A binder for this site has to cover exposed hydrophobic side chains while also satisfying the backbone groups and lysines that lie among them. The target is a ubiquitin-like domain-containing protein from Pentapetalae, and the surface in question spans a loop, a short helix and neighbouring strands. Every structure and binding outcome here is a computed prediction, with no affinity measurement behind it.

The target sequence is: MVRIHVKHGEGSEQKEFLYDCASTSPIDEIATEISRISNLQTKIDRLILELEPRLELLHGDAKAASLLRALSEAKSYASKDQVVYNKPLSYHVLRNHIQALERELKAVSEFQELLGGIEFGGEDSSRLCWAGKVLDGSKRLCDYIGSNEKTKIVIKLQSTDSCPA

The starting design, a 63-residue minibinder, is: SWQERFEEVLEEVEGMSPKEKAKVLERLHDEIIKQFRKEGEISEEDQELLEKIWALIKEYRSQ

The predicted pose of the binder on its target:
């Protein structure tokens, strides 16, 4: 399978992950799956920012400790350290982490209102950029990079407003 | 290295019109991709170089 090193954003806020797909994969399917993974990675980062400072104030609370443990597990899995260890992110694993976090949040009444304020990302209209070019959603990855399944590439995920055609 | 080749090309196109600069840079971009497809691997540094070259091509085409 082709290994894609996905980058989204700039500077210290840049998110990264690895995604594996066949070279024959349609570009629009790759864009959809990569966008879904990126959205869940972002949601975990938002939950970290909202919850970690508040959970540190609740030392000794068993429900708060359980939530912090679930948050730490999600943080570890979703971090860009997966790139360092050459491990692709799975949408299903990310979703399972988020579901576990939602269950723990519901158990802590102080935080139930945070679930209502933190929305899942909608379906994003994002573009895949490779070698500076926007990839055409109607084509296949192999139309751009060839059929070598041992290929490793960098793709930038950009919003449709920031990557003119 | 492709970075050194890029710097050489920038010097060669100095004084050309924006349209001519874009054409020369597009040939360089194509050469790098052709080598990548032939060898099957390209460094992250060279992939970032491709992005820089393409950004310049777009800038010159807009002038």
């Amino acid at each position: 399978m082709v290994r894609i090193h996905v980058k989204h954003g700039e500077g210290s806020e840049q998110k990264e992950f690895l995604y594996d797909c066949a070279s024959t994969s349609p570009i629009d399917e790759i864009a959809t799956e990569i966008s879904r993974i990126s959205n869940l990675q972002t949601k975990i980062d938002r939950l970290i920012l909202e919850l970690e400072p508040r959970l540190e104030l609740l030392h000794g609370d068993a429900k708060a400790a359980s939530l912090l443990r679930a948050l730490s597990e999600a943080k570890s899995y979703a971090s860009k350290d997966q790139v360092v260890y050459n491990k692709p992110l799975s949408y299903h694993v990310l979703r399972n982490h988020i579901q576990a976090l939602e269950r723990e949040l519901k158990a802590v009444s102080e935080f139930q209102e945070l679930l209502g304020g933190i929305e899942f990302g909608g379906e994003d209209s994002s573009r895949l950029c490779w070698a500076g070019k926007v990839l055409d959603g109607s084509k296949r990855l192999c139309d751009y990079i060839g059929s070598n399944e041992k290929t490793k590439i960098v793709i930038k995920l950009q919003s449709t407003d920031s990557c003119p055609a | 290295s492709w970075q050194e080749r890029f710097e050489e090309v920038l010097e060669e196109v100095e004084g050309m019109s924006p349209k001519e600069k874009a054409k020369v840079l597009e040939r360089l971009h194509d050469e790098i991709i052709k080598q990548f497809r032939k060898e099957g691997e390209i460094s992250e540094e060279d992939q970032e170089l491709l992005e820089k070259i393409w950004a310049l091509i777009k800038e010159y085409r807009s002038q």

The binder uses its second and third helices. From helix 2, H29 hydrogen-bonds to the backbone of target A131 and rests against K133. Binder I33 touches target W130, binder R37 lies on target I145, and binder F36 sits among target W130, I145, T151 and I153.

From helix 3, E44 pairs with target K7 and touches V154, while binder Q47 lies across target I153 and V154 and hydrogen-bonds to the V154 backbone. Binder L50, E51 and W54 cover the target loop from A131 to K133, with E51 also forming a salt bridge to target K156. This design is the first reference, the running best on which each round is built and against which it is judged.

Round 1 makes E51V+W54D, and the variant is predicted to bind far worse. In the reference, binder E51 contacts target A131, G132 and K156, and binder W54 lies over target G132 and K133. Valine cannot keep the salt bridge, and aspartate offers little of the indole's surface. Either loss could matter, but the variant has no reliable pose in which to check.

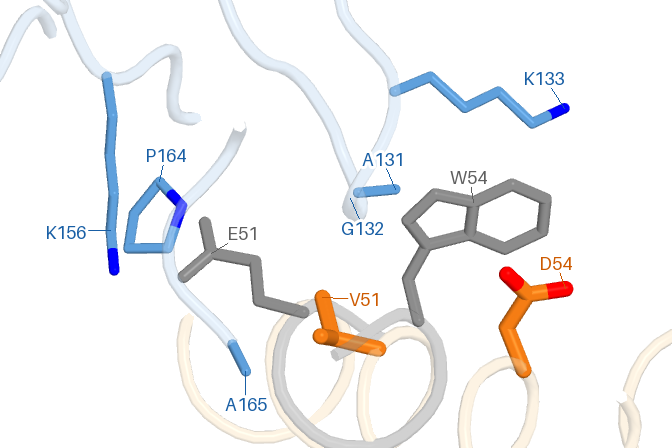
E51V+W54D near target A131, G132, K133 and K156, with old side chains gray, new ones orange and target residues blue. In every panel, a dashed line is a polar contact in that particular model; the text goes by what most predictions agree on, which may be fewer bonds.

In round 2, L50E+E51R leaves the design much less likely to bind, by the model. Binder L50 normally rests on target A131, so glutamate would bring a charge up to a small nonpolar side chain. Next door, arginine would face target K156 with a like charge. Both clashes of chemistry are inferences, since the model cannot place this binder with confidence.

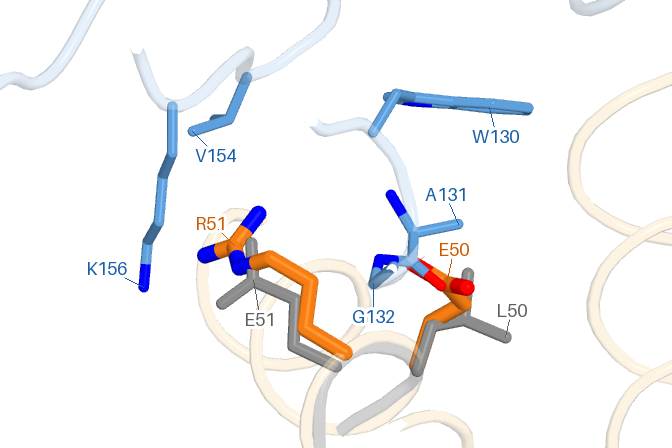
L50E+E51R laid onto the reference pose, near target W130, A131, V154 and K156.

Round 3 tries F36Y+E51R, and predicted binding is far worse. No dependable complex emerges. Tyrosine would add a hydroxyl where binder F36 meets the largely hydrophobic patch around target W130, I145 and I153, which can be costly without a hydrogen-bond partner. The charge reversal at position 51 comes along too, however, so the tyrosine cannot be judged separately.

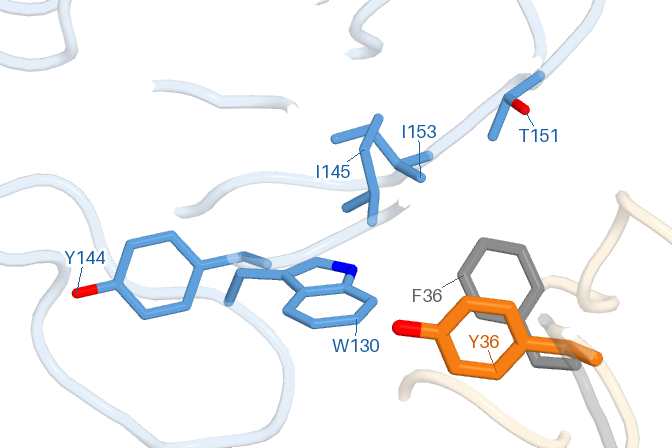
F36Y superimposed on the reference pose, among target W130, Y144, I145, T151 and I153.

With R37F+W54Y in round 4, the design is predicted to bind worse. Phenylalanine replaces a flexible, charged side chain lying on target I145, and tyrosine puts a smaller ring where tryptophan covers target G132 and K133. The drop is milder than the earlier ones, but the pose is uncertain and does not tell us which ring is responsible.

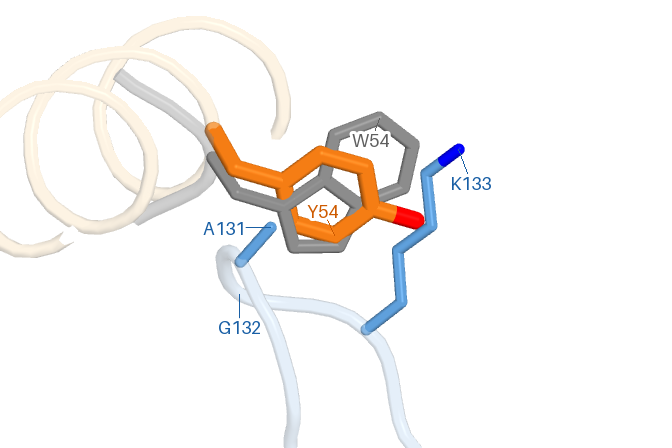
W54Y beside target A131, G132 and K133.

Round 5, L50F+W54Y, gives a variant that is far less likely to bind, by the model. Its placement is unresolved. Phenylalanine keeps position 50 hydrophobic, but a broad, rigid ring may fit poorly where leucine meets target A131. The tyrosine is shared with round 4, so the larger loss casts suspicion on L50F without isolating it.

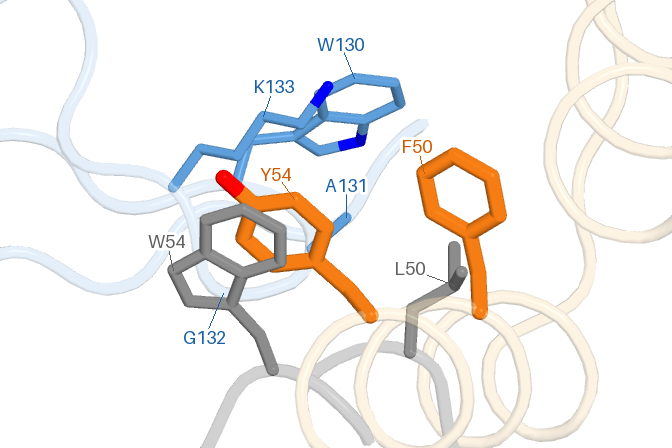
L50F+W54Y with target W130, A131, G132 and K133.

Round 6 makes the single change L50I, which is predicted to bind far worse. Isoleucine has leucine's size and much the same hydrophobicity, but branches closer to the backbone. That alone is enough for the model to lose a well-defined complex. I infer that the fit against target A131, or the binder's own packing around it, depends on side-chain shape.

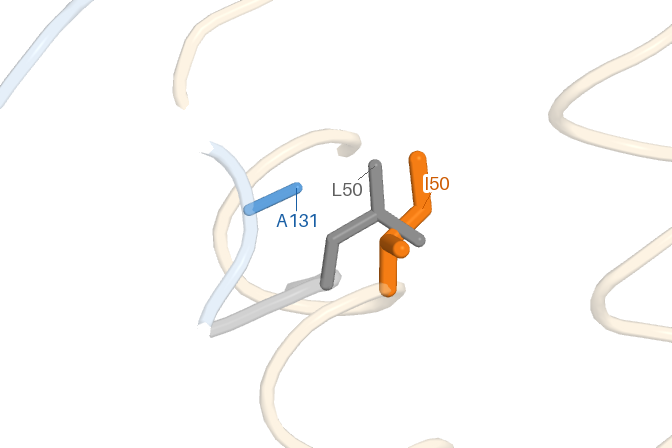
L50I opposite target A131.

For E51L+W54Q, in round 7, the prediction is much worse binding. Leucine could preserve some nonpolar contact with target A131 but cannot pair with K156, and glutamine puts a polar amide in place of the ring over target G132 and K133. Without a trustworthy pose, the two effects cannot be separated, though the salt bridge is again among the things given up.

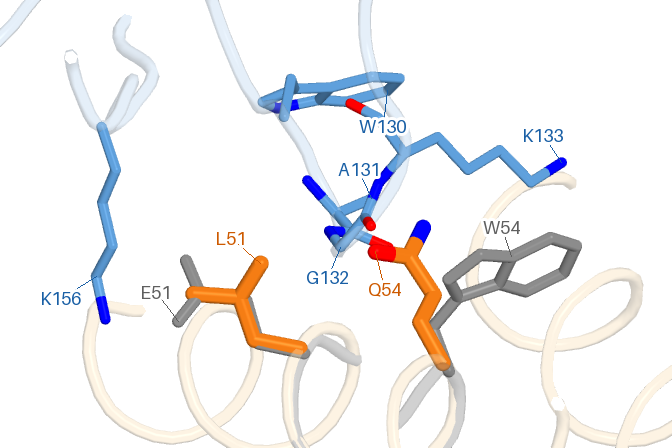
E51L+W54Q overlaid on the reference pose, near target A131, G132, K133 and K156.

Round 8 introduces R37Q+L50H, and binding becomes far less likely, by the model. Glutamine shortens and neutralises the side chain on target I145, while histidine brings a polar ring to target A131. The new contacts cannot be read reliably. Given round 6, losing the leucine could be sufficient, so we learn little about position 37.

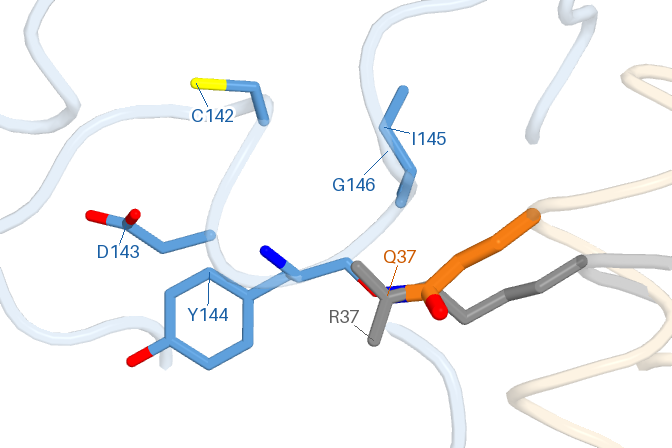
R37Q alongside target C142, D143, Y144, I145 and G146.

The round 9 variant, R37H+Q47A, is predicted to bind far worse. Alanine cannot make the hydrogen bond from binder Q47 to the target V154 backbone, and has little to lay across I153 and V154. Histidine also has less reach than arginine toward target I145. The model settles on no convincing arrangement, so either may contribute. The starting design is still the reference.

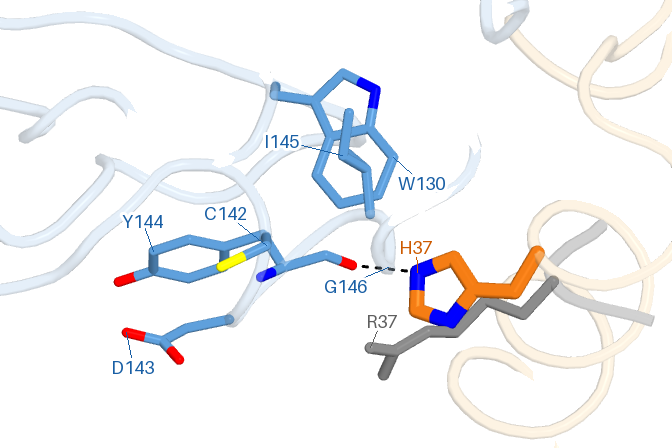
R37H near target W130, D143, Y144 and I145.

Round 10 makes I42L+W54M, and the variant is predicted to bind better. Binder I42, in the loop between helices 2 and 3, has no steady target contact, and leucine there only grazes target W130 and K152. Methionine at position 54 keeps the contact with target G132, though K133 is not a steady partner in this prediction. A flexible, nonpolar chain may follow the target loop more easily than an indole, or leucine may help the binder's own loop settle. Neither is tested alone, and both enter the new reference.

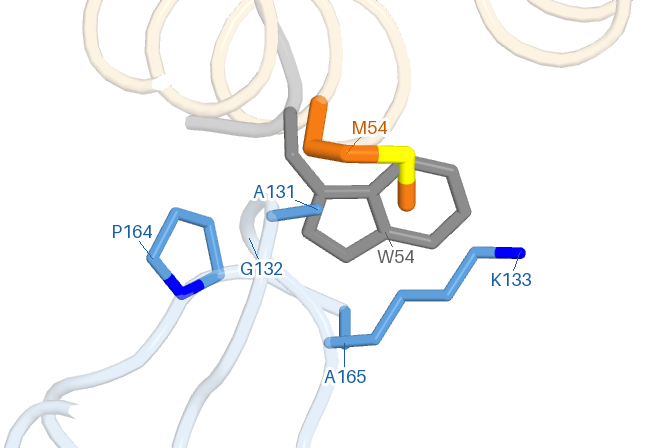
W54M with target A131, G132, K133, P164 and A165.

In round 11, E44Y makes the design more likely to bind, by the model. Near the start of helix 3, the binder gives up its salt bridge to target K7. Tyrosine instead hydrogen-bonds to target H5 and lies against H5 and V154, and binder Q47 gains a hydrogen bond to the target K152 backbone. A ring with a polar tip plausibly suits this histidine and valine surface better than a carboxylate does. Y44 is carried forward.

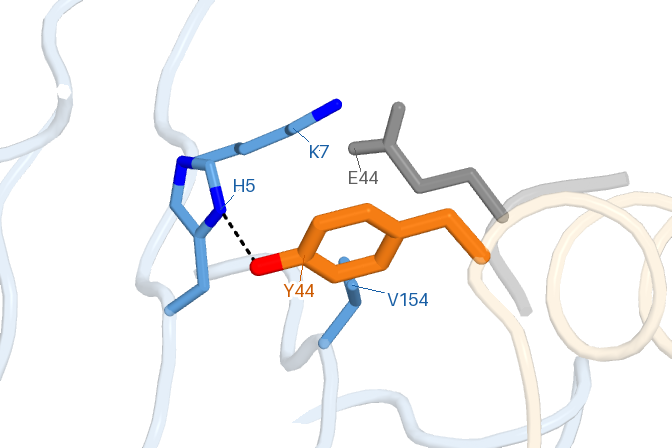
E44Y facing target H5, K7 and V154.

Round 12 tries L50A, and predicted binding is far worse. Alanine still touches target A131, and binder F36 gains contact with target I153. However, binder Q47 loses I153, and binder M54 loses a contact with target K133 that it makes in the current reference. Trimming the leucine seems to alter how helix 3 sits on either side of it. As with isoleucine, being nonpolar is not enough.

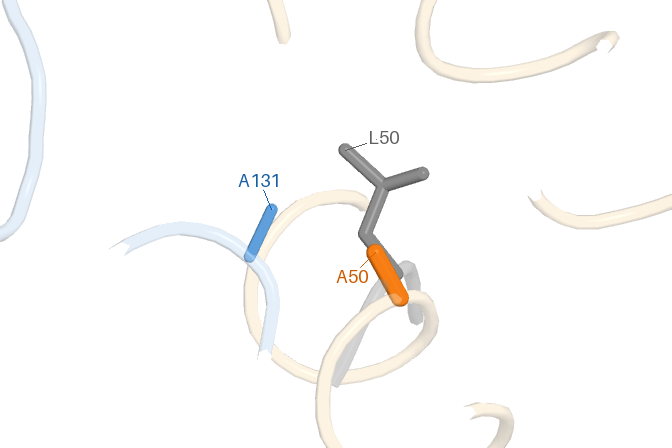
L50A next to target A131.

With L42T+L50V in round 13, the design is much less likely to bind, by the model. Threonine puts a small polar group where the binder loop brushes target W130 and K152. Valine, facing target A131, is shorter than leucine and branches early, as isoleucine does. There is no secure pose to inspect, but the single changes at position 50 make valine the likelier cause.

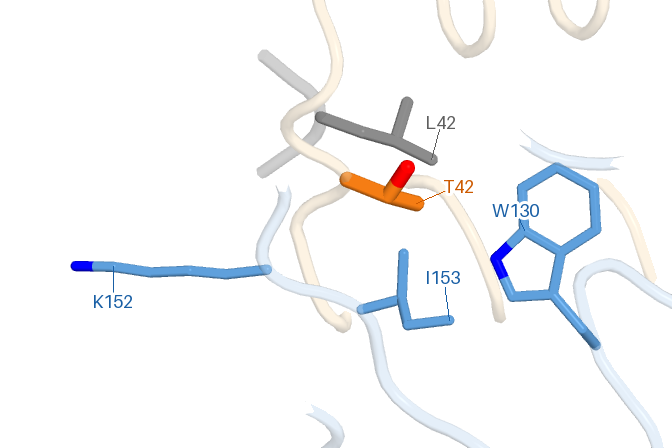
L42T near target W130, K152 and I153.

Round 14 makes E51L alone, which is predicted to bind far worse. Leucine stays against target A131 but loses both the packing and the salt bridge with K156, and binder H29 comes away from target K133. Hydrophobic contact apparently cannot replace the charge pair. That reading also fits the earlier valine, arginine and leucine variants, all of which lack the carboxylate.

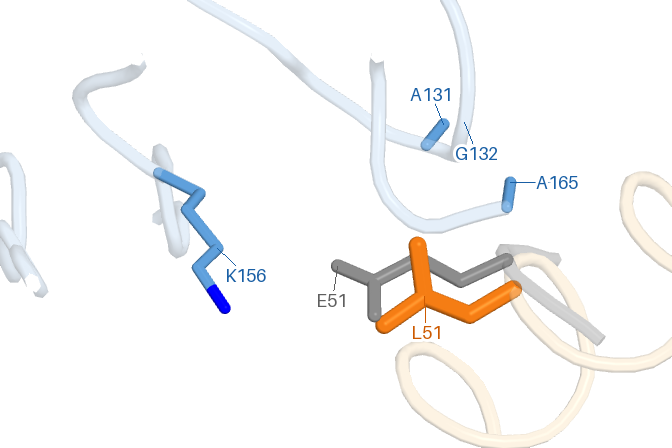
E51L among target A131, G132, K156 and A165.

The round 15 variant, K19R+I57V, is predicted to bind better. Neither binder position, 19 in helix 2 or 57 in helix 3, has a steady target contact before or after. A salt bridge does appear elsewhere, between binder D30 and target K133. A small adjustment of the helices could be behind it, but the contacts do not show how, or which change matters. Both join the reference.

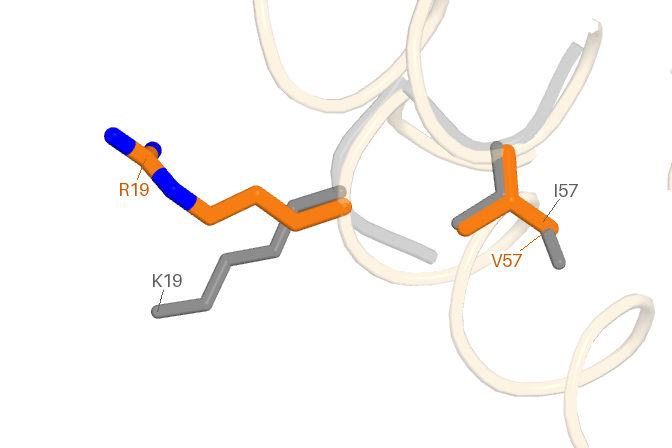
K19R+I57V on the binder, with no target residue close enough to be drawn.

Round 16 introduces Y44L, and the design is less likely to bind, by the model. The hydrogen bond to target H5 disappears, and leucine makes only glancing contact with target K7 and V154. Binder Q47 loses its bond to the target K152 backbone and its contact with I153, and the backbone of binder G40 lets go of target N148. Tyrosine's reach and hydroxyl may steady this whole end of the interface, and Y44 stays.

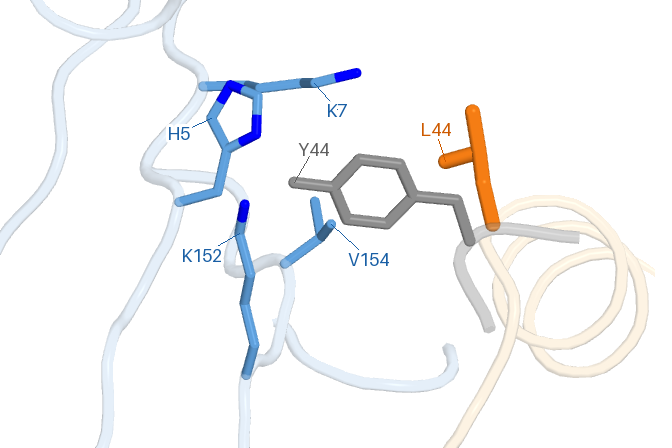
Y44L with target H5, K7, K152 and V154.

The best design overall is the round 15 reference, K19R+I42L+E44Y+W54M+I57V. It has a confidently modelled interface and is predicted to bind far better than the start.

Its sequence is: SWQERFEEVLEEVEGMSPREKAKVLERLHDEIIKQFRKEGELSYEDQELLEKIMALVKEYRSQ

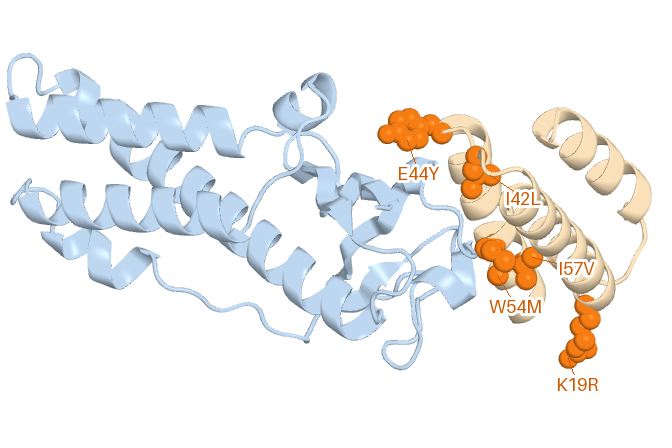
The whole final complex, with the target pale blue, the binder pale orange and the side chains that differ from the start as orange spheres.

The predictions favor a binder whose third helix pairs a close fit with well-placed polar groups. The firmest evidence comes from single changes: leucine at position 50 against target A131, glutamate at 51 opposite target K156, and tyrosine at 44 reaching target H5 and V154. Binder Q47 ties that helix to the backbone of target K152 and V154, and binder M54 covers target G132 and K133, although neither position is tested alone. Further along, binder K58 hydrogen-bonds to the target G132 backbone and touches A165.

On helix 2, the favored design keeps hydrophobic I33 and F36 against target W130, with F36 also reaching I145. Binder R37 lies along target Y144 and I145 and bonds to the D143 backbone, while binder H29 and D30 engage the target A131 backbone and K133. These roles rest mainly on the modelled structure. Binder L42, R19 and V57 are worth retaining, though their individual contributions are unknown.

The predictions argue most strongly against shrinking or reshaping L50, even to isoleucine, and against removing the negative charge at 51. They also discourage trading a polar partnership for plain hydrophobic bulk: leucine is the favored residue at position 50, yet at both 44 and 51 it is predicted to weaken binding.